Scientist: The target is a DUF2283 domain-containing protein from a Solirubrobacterales bacterium: MSVTVADIEFAQHHYDDRGDVLYLSVDGYDGHAPSPHADATPEGHGIEWDDKWRVIAMTLVNFKWLIERDGELRITWPDGHVTRDEPFRVLAAAA

The starting binder is a 113-residue nanobody: QVQLVESGGGLVQPGRSLRLSCAASGYTVSDYGMAWYRQAPGKQRELVASIFSSGSTNYADSVKGRFTISRDNGKNTVYLQMNSLKPEDTAVYYCNVGGGNYWGQGTQVTVSS

The predicted pose of the binder on its target:
Amino acid sequence: MSVTVADIEFAQHHYDDRGDVLYLSVDGYDGHAPSPHADATPEGHGIEWDDKWRVIAMTLVNFKWLIERDGELRITWPDGHVTRDEPFRVLAAAA
Amino acid sequence: QVQLVESGGGLVQPGRSLRLSCAASGYTVSDYGMAWYRQAPGKQRELVASIFSSGSTNYADSVKGRFTISRDNGKNTVYLQMNSLKPEDTAVYYCNVGGGNYWGQGTQVTVSS
Repeated sequence: MSVTVADIEFAQHHYDDRGDVLYLSVDGYDGHAPSPHADATPEGHGIEWDDKWRVIAMTLVNFKWLIERDGELRITWPDGHVTRDEPFRVLAAAA
Repeated sequence: QVQLVESGGGLVQPGRSLRLSCAASGYTVSDYGMAWYRQAPGKQRELVASIFSSGSTNYADSVKGRFTISRDNGKNTVYLQMNSLKPEDTAVYYCNVGGGNYWGQGTQVTVSS
């Protein structure tokens, strides 16, 4: 039951429908401890990295709402590049 | 354990100012991206302002020129200075560390004559 976002495979996902937030994490992620690195995106999402700068978690805020507004899941990464995912590939994680 | 506590909300008249604080524990605010969101009843949560780990900032068009996000590393706190407040700014304001599940509990801002 993995989901791929920005060509990154996440082994775990949880959708909080009260807040419209999709939480994604890699296998072995420990959500009780601070990640070595973390930042926001202009879209309002969160990204967490390990000490080798590999992505280990994402928090996608206003997940369904932004996909409806934009027609895609758009993420602007801290290095400035932008990824876009088609809705049908990612909406299953919020089922 | 990461904890974020918002404060500084209140009832104010239009045109006045408020300063919100987001005090962090378990995280060092200078090392992470931080953001302010707001949510009015029955409306979608809106991103208001971000301060990225680089120190650069971003604002929603509805608040540009009126709101300023900043951080004080000595107090491990992020601020939202809100000037020229309008009734449309009425909402619960939340801070978030841009790296996970860590949300504050919110502080109410009401702008009303």

How does it sit on the target?

Colleague: All structures and binding changes here are computed, not measured. Numbering is sequential along each chain and follows no antibody scheme.

In the binder's CDR1, Tyr27 and Tyr32 lie along target residues Pro34 to Ala38. Binder Gly33 and Ser53 hydrogen-bond to target Asp39, while Phe52 in CDR2 covers target Ala40, Thr41 and Pro42. CDR3 reaches target Tyr23, Gly31, Glu48 and Thr59, and the framework meets target Gly44, Val61, Asn62 and Trp65. Each variant is compared with its parent sequence, the best design so far.

Scientist: Tell me whether S53Y+N58A affects binding.

Colleague: It seems to: predicted binding weakens, so the parent sequence stays. Binder Ser53 bonds to target Asp39 through both backbone and side chain, whereas tyrosine keeps only the backbone bond. Ala58 gives up a faint contact with target Pro42, and binder Gly33 also loses its bond to Asp39. A looser hold on that aspartate may be the cost.

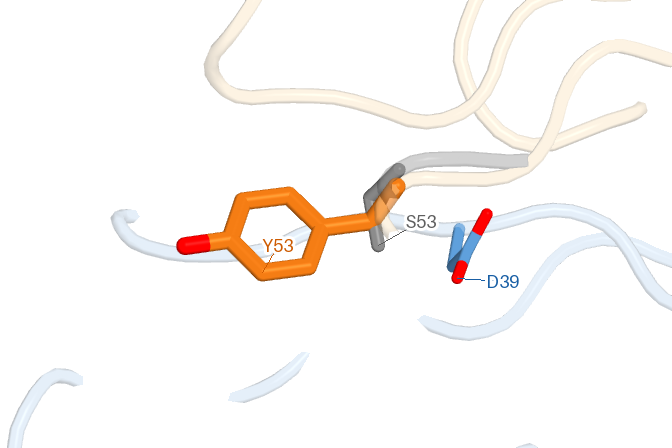
S53Y beside target Asp39, with the old side chain gray, the new one orange and target residues blue. Each close-up shows one of several predicted models, with close polar atoms joined by dashes; the text counts only contacts that most of the models share.

Scientist: Suppose G33K+G100L were introduced. What would happen?

Colleague: Binding would probably weaken sharply, and no reliable pose emerges. Both binder glycines hydrogen-bond through their backbones, Gly33 to target Asp39 and Gly100 to target Glu48 and Thr59. Added side chains may obstruct such close approaches.

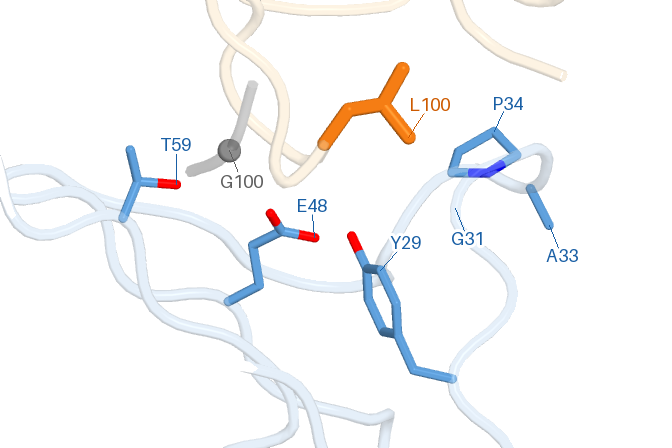
G100L with target Tyr29, Pro34, Glu48 and Thr59.

Scientist: Is G26P+S50T+N58K expected to keep, gain or lose binding?

Colleague: It is likely to gain, and becomes the parent sequence. Binder Pro26 rests against target Pro34, and Lys58 against target Pro42, where the old residues only grazed them. Thr50 trades a faint contact with target Thr41 for one with Ala40. Covering the two proline rings with hydrocarbon plausibly outweighs losses such as binder Gly100's bond to target Thr59, though no swap is isolated.

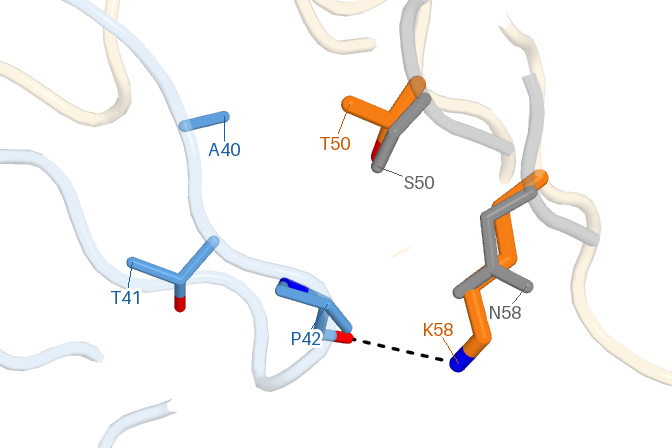
N58K and S50T with target Ala40, Thr41 and Pro42.

Scientist: Does F52R+G99P affect binding?

Colleague: It seems to: predicted binding falls steeply, with no dependable placement. In the parent sequence, Phe52 covers target Ala40 to Pro42, and Gly99 skims target His45, Gly46 and their neighbours. Removing the ring or stiffening CDR3 with proline could be responsible.

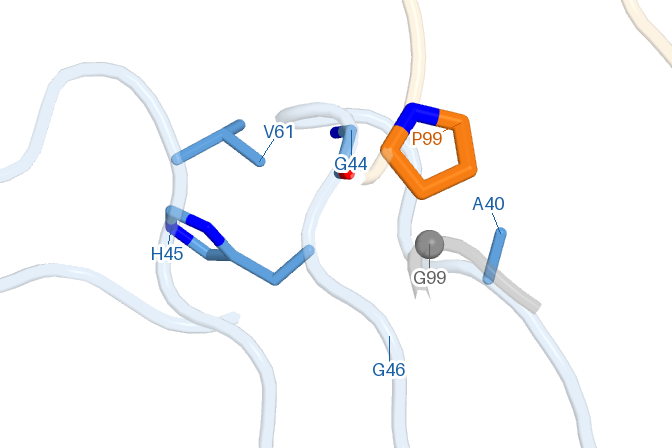
G99P with target Ala40, Gly44, His45, Gly46 and Val61.

Scientist: What would happen with F52Y+G98K+N101S?

Colleague: Binding would probably weaken. Binder Tyr52 retains target Ala40 but loses Thr41 and Pro42. Lys98 gains contacts around target Asp39 and Gly44, but lacks Gly98's backbone pairing with target Ile47. Ser101 meets target Tyr23 in place of a backbone bond to Thr59. The new contacts apparently cannot replace those bonds to the target's strands and the lost ring packing.

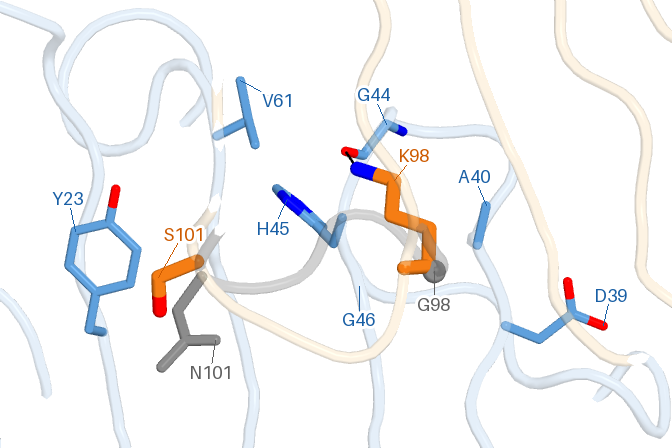
G98K and N101S with target Tyr23, Asp39, Ala40 and Gly44 to Gly46.

Scientist: Should G33R+G98S keep, gain or lose binding?

Colleague: It is likely to lose heavily, and its pose is uncertain. In the parent sequence, Gly33 and Gly98 pair backbone to backbone with target Ala38 and Ile47, respectively. Either pairing may rely on glycine's small size or flexibility.

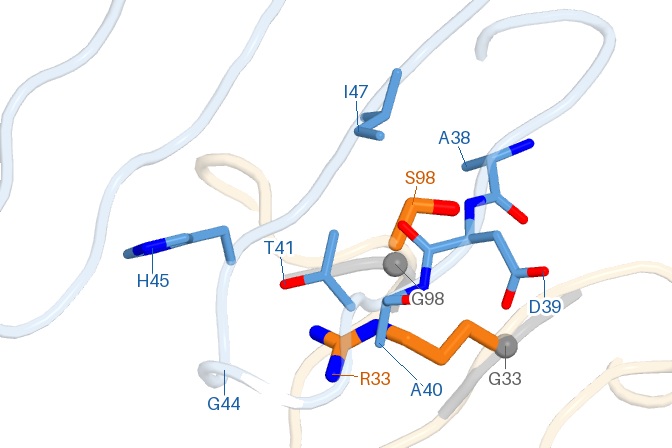
G98S and G33R laid onto the parent's pose, near target Ala38, Asp39 and Ile47.

Scientist: Tell me whether Y27E+F52I changes binding.

Colleague: It seems to: modelled binding is far weaker, without a settled pose. The binder loses two aromatic rings, Tyr27 on target Pro34 and Phe52 on target Ala40 to Pro42. Flat rings suit proline surfaces, and charged glutamate or branched isoleucine may substitute poorly.

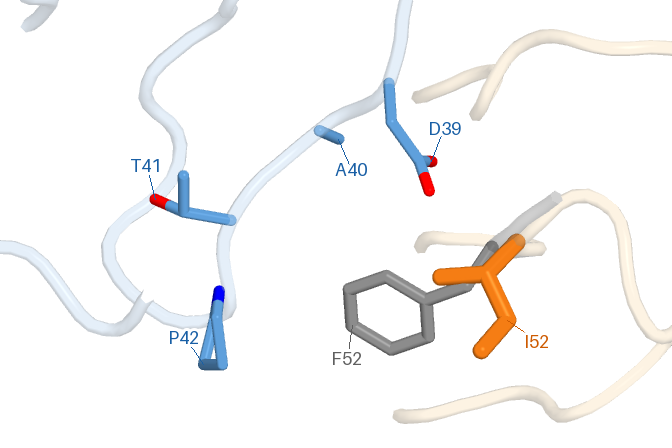
F52I laid onto the parent's pose, beside target Asp39 to Pro42.

Scientist: Suppose the binder carried F52M+G98H.

Colleague: Binding would probably weaken greatly. The swaps remove the ring over target Pro42 and add bulk where the binder's backbone pairs with target Ile47. Either could matter, but the complex is too uncertain to show new contacts.

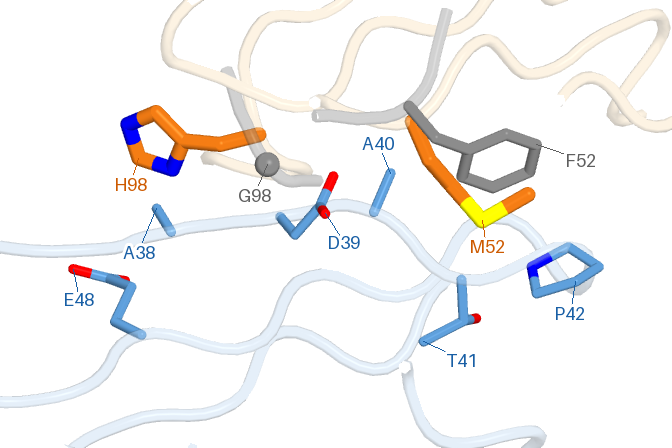
G98H and F52M with target Ala38 to Pro42 and Glu48.

Scientist: Would S53T+G100L keep, gain or lose binding?

Colleague: It is likely to lose a great deal, with no trustworthy pose. Threonine retains a hydroxyl like the one binder Ser53 offers target Asp39, while leucine adds bulk near target Tyr23 and Thr59. This second loss involving G100L casts suspicion on leucine without isolating it.

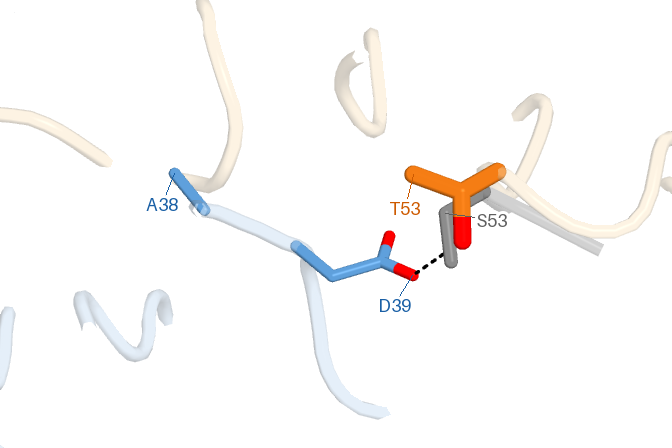
S53T with target Ala38 and Asp39.

Scientist: Does F52L+G99A+N101A alter binding?

Colleague: It seems to: predicted binding drops sharply. Binder Leu52 only brushes target Asp39, leaving the patch that phenylalanine covers, and Lys58 comes off target Pro42. Ala99 makes only faint contacts, and Ala101 loses the backbone bond to target Thr59. Little appears to compensate.

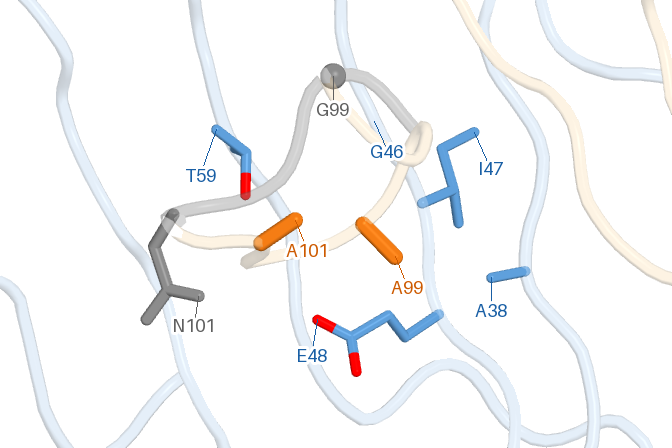
G99A and N101A near target Gly46 to Glu48 and Thr59, with the old binder laid onto the new pose.

Scientist: What would T50S+F52M do?

Colleague: Binding would probably be far weaker. Binder Met52 keeps target Pro42 but not Ala40 or Thr41, Ser50 has no steady partner, and Trp103 leaves target Val61. New framework contacts with target Arg18 and Asp20 seem insufficient. Since the starting design accommodates Ser50, losing the ring is the likelier cause.

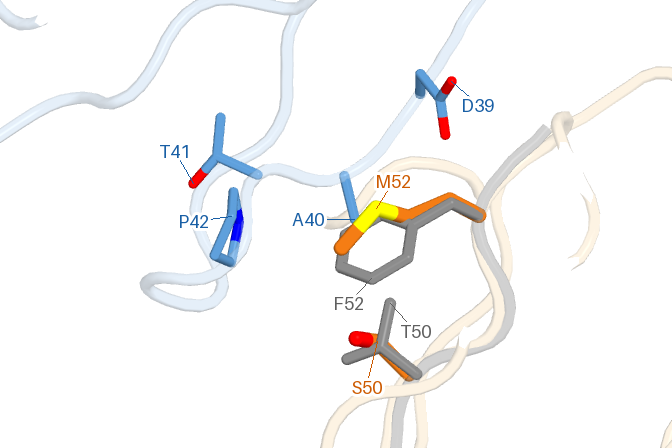
F52M and T50S with target Asp39 to Pro42.

Scientist: Is T50E+S53G+G98F expected to keep, gain or lose binding?

Colleague: It is likely to lose heavily, and cannot be placed reliably. The binder gains a negative charge near target Ala40, loses a hydroxyl bonded to target Asp39, and adds a ring at its pairing with target Ile47. Any of these could contribute.

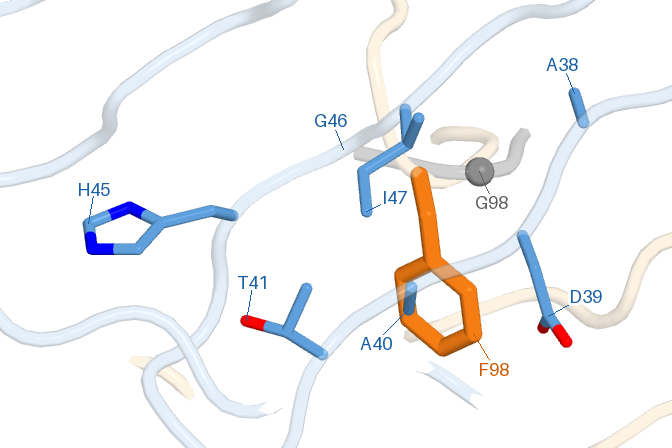
G98F laid onto the parent's pose, with target Ala38 to Thr41 and His45 to Ile47.

Scientist: Tell me whether F52R+G99F affects binding.

Colleague: It seems to: predicted binding improves, making this the parent sequence. Binder Arg52 exchanges ring packing for a salt bridge with target Asp39. Where glycine made only glancing contacts, Phe99 lies against target Ala38, Asp39 and Ala40, and its backbone bonds to target Thr59. The pose shifts, so binder Pro26 leaves target Pro34, and Tyr32 trades hydrogen bonds for more packing along that loop.

F52R+G99P differs only at position 99, so alongside Arg52, phenylalanine is strongly favored over proline. Its ring may take over covering target Ala40, freeing position 52 to pair with the acid.

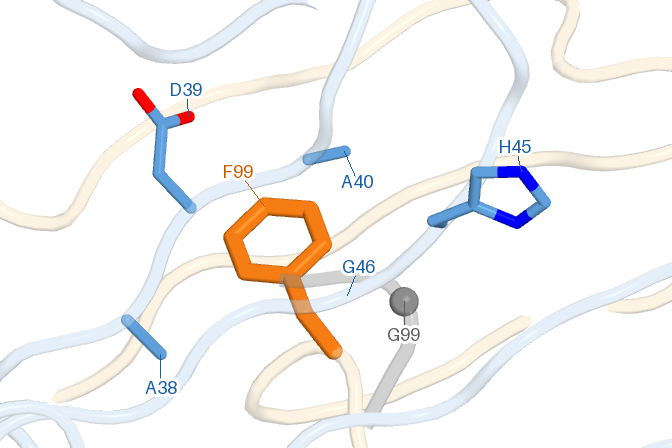
G99F with target Ala38 to Ala40, His45 and Gly46.

Scientist: Suppose T50N+R52Y were introduced.

Colleague: Binding would probably weaken severely, leaving no clear pose. Neutral tyrosine cannot reproduce binder Arg52's salt bridge with target Asp39. That seems more important than Thr50's light contact with target Ala40, though the swaps come together.

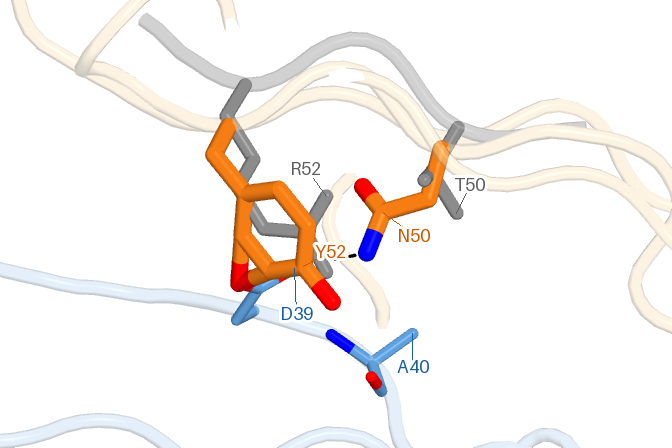
R52Y and T50N with target Asp39 and Ala40.

Scientist: Should Y27D+Y32R keep, gain or lose binding?

Colleague: It is likely to lose a great deal. Binder Tyr27 bonds to the backbone of target His32 and covers Ala33 and Pro34, while binder Tyr32 lines target Pro34 to Pro36. Asp27 holds no steady contact, and Arg32 merely skims the loop. This proline-rich stretch appears to prefer rings to charges.

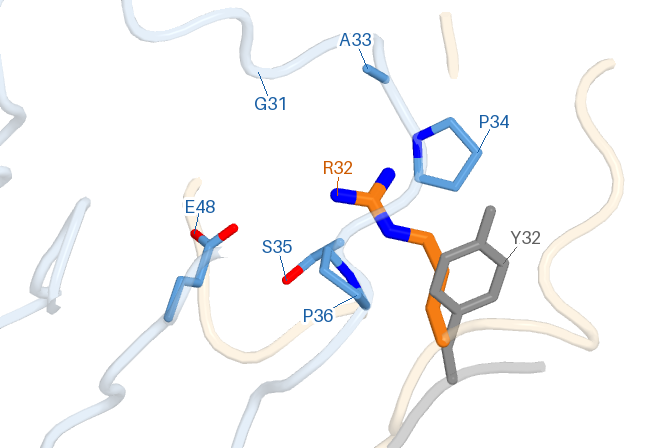
Y32R with target Gly31, Ala33 to Pro36 and Glu48.

Scientist: Does G98P+F99M affect binding?

Colleague: It seems to: computed binding is far weaker, with the pose unresolved. Proline restricts the binder's backbone where Gly98 passes target Pro34 and Ser35, and methionine lacks the flat face Phe99 presents to target Ala38 to Ala40. Either may spoil CDR3's fit.

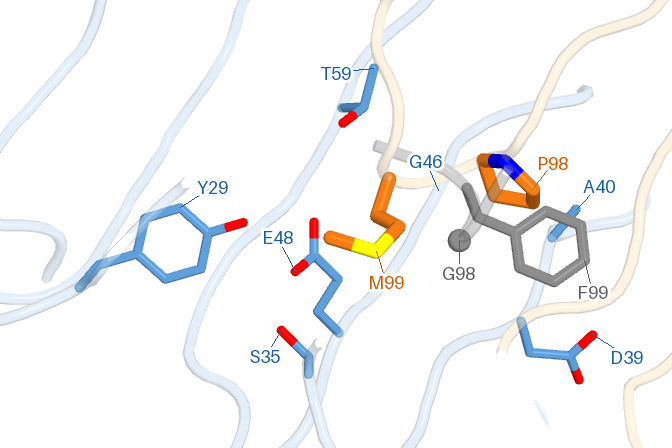
F99M and G98P with target Ser35, Asp39, Ala40, Glu48 and Thr59.

Scientist: What would happen with S53P+N101A?

Colleague: Binding would likely improve, and both swaps enter the parent sequence. Since the pose shift, binder Ser53 only grazes target Pro36, so Pro53 sacrifices little by having no steady contact. Ala101 still rests on target Tyr23, without asparagine's hydrogen bond. Binder Tyr37 gains contact with target Val61, but bonds to target Asn62 and Thr59 disappear. The contacts don't readily explain the gain.

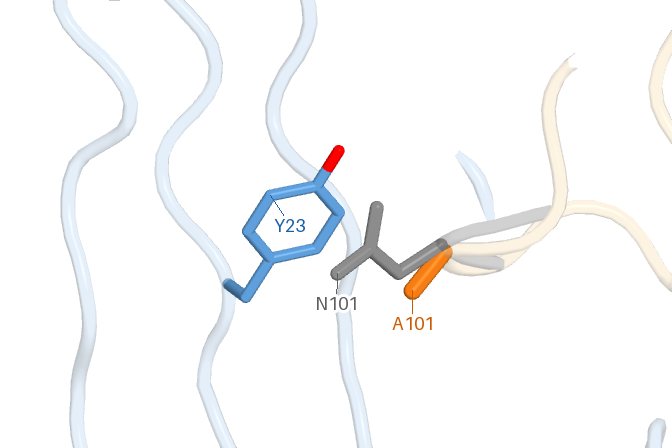
N101A with target Tyr23.

Scientist: Is G98A+Y102P expected to keep, gain or lose binding?

Colleague: It is likely to lose heavily, with no convincing pose. Binder Tyr102 bonds to the backbone of target Gly31 and Ala33 and lies against Ala33 and Pro34, a role proline is unlikely to fill. Alanine may also crowd Gly98's place near target Ser35 and Ala38.

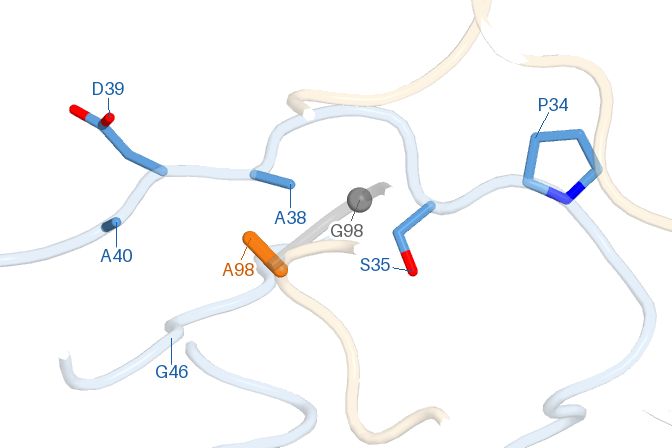
G98A with target Pro34, Ser35, Ala38 to Ala40 and Gly46.

Scientist: Which design is best overall?

Colleague: The one carrying G26P+S50T+F52R+S53P+N58K+G99F+N101A. It is predicted to bind far better than the start, and its interface is modelled with confidence: QVQLVESGGGLVQPGRSLRLSCAASPYTVSDYGMAWYRQAPGKQRELVATIRPSGSTKYADSVKGRFTISRDNGKNTVYLQMNSLKPEDTAVYYCNVGFGAYWGQGTQVTVSS

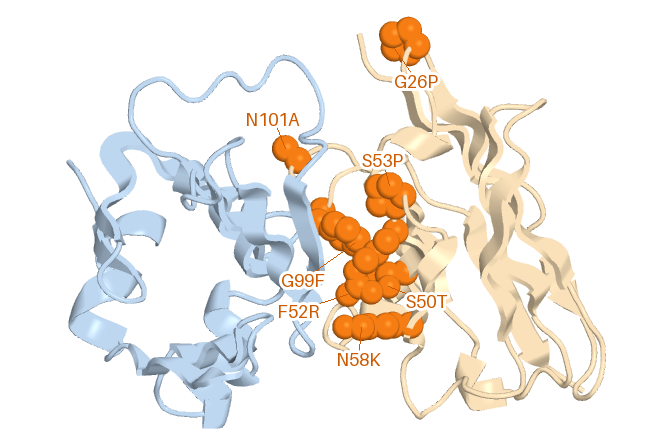
The whole final complex, with the target pale blue, the binder pale orange and side chains that differ from the start as orange spheres.

Scientist: What does this target want from a binder?

Colleague: The predictions favor aromatic rings around the target's Pro34 loop, supplied by binder Tyr27, Tyr32 and Tyr102. They also favor a ring against target Ala40, best provided by binder Phe99 together with a positive Arg52 for target Asp39. A small alanine at binder position 101 suffices against target Tyr23 in this pose. The framework carries much of the rest: Tyr37, Leu47 and Trp103 offer large hydrophobic side chains to the patch around target Gly44 and Val61, while Gln44 and Arg45 meet target Asn62.

The predictions discourage putting charges in place of the CDR1 tyrosines, putting proline in CDR3, and removing the Phe52 ring without supplying one at 99. They also favor keeping binder glycines 33, 98 and 100, since every variant replacing one fares worse. Those swaps always come with others, so the evidence is firmer for the combinations than for any single residue.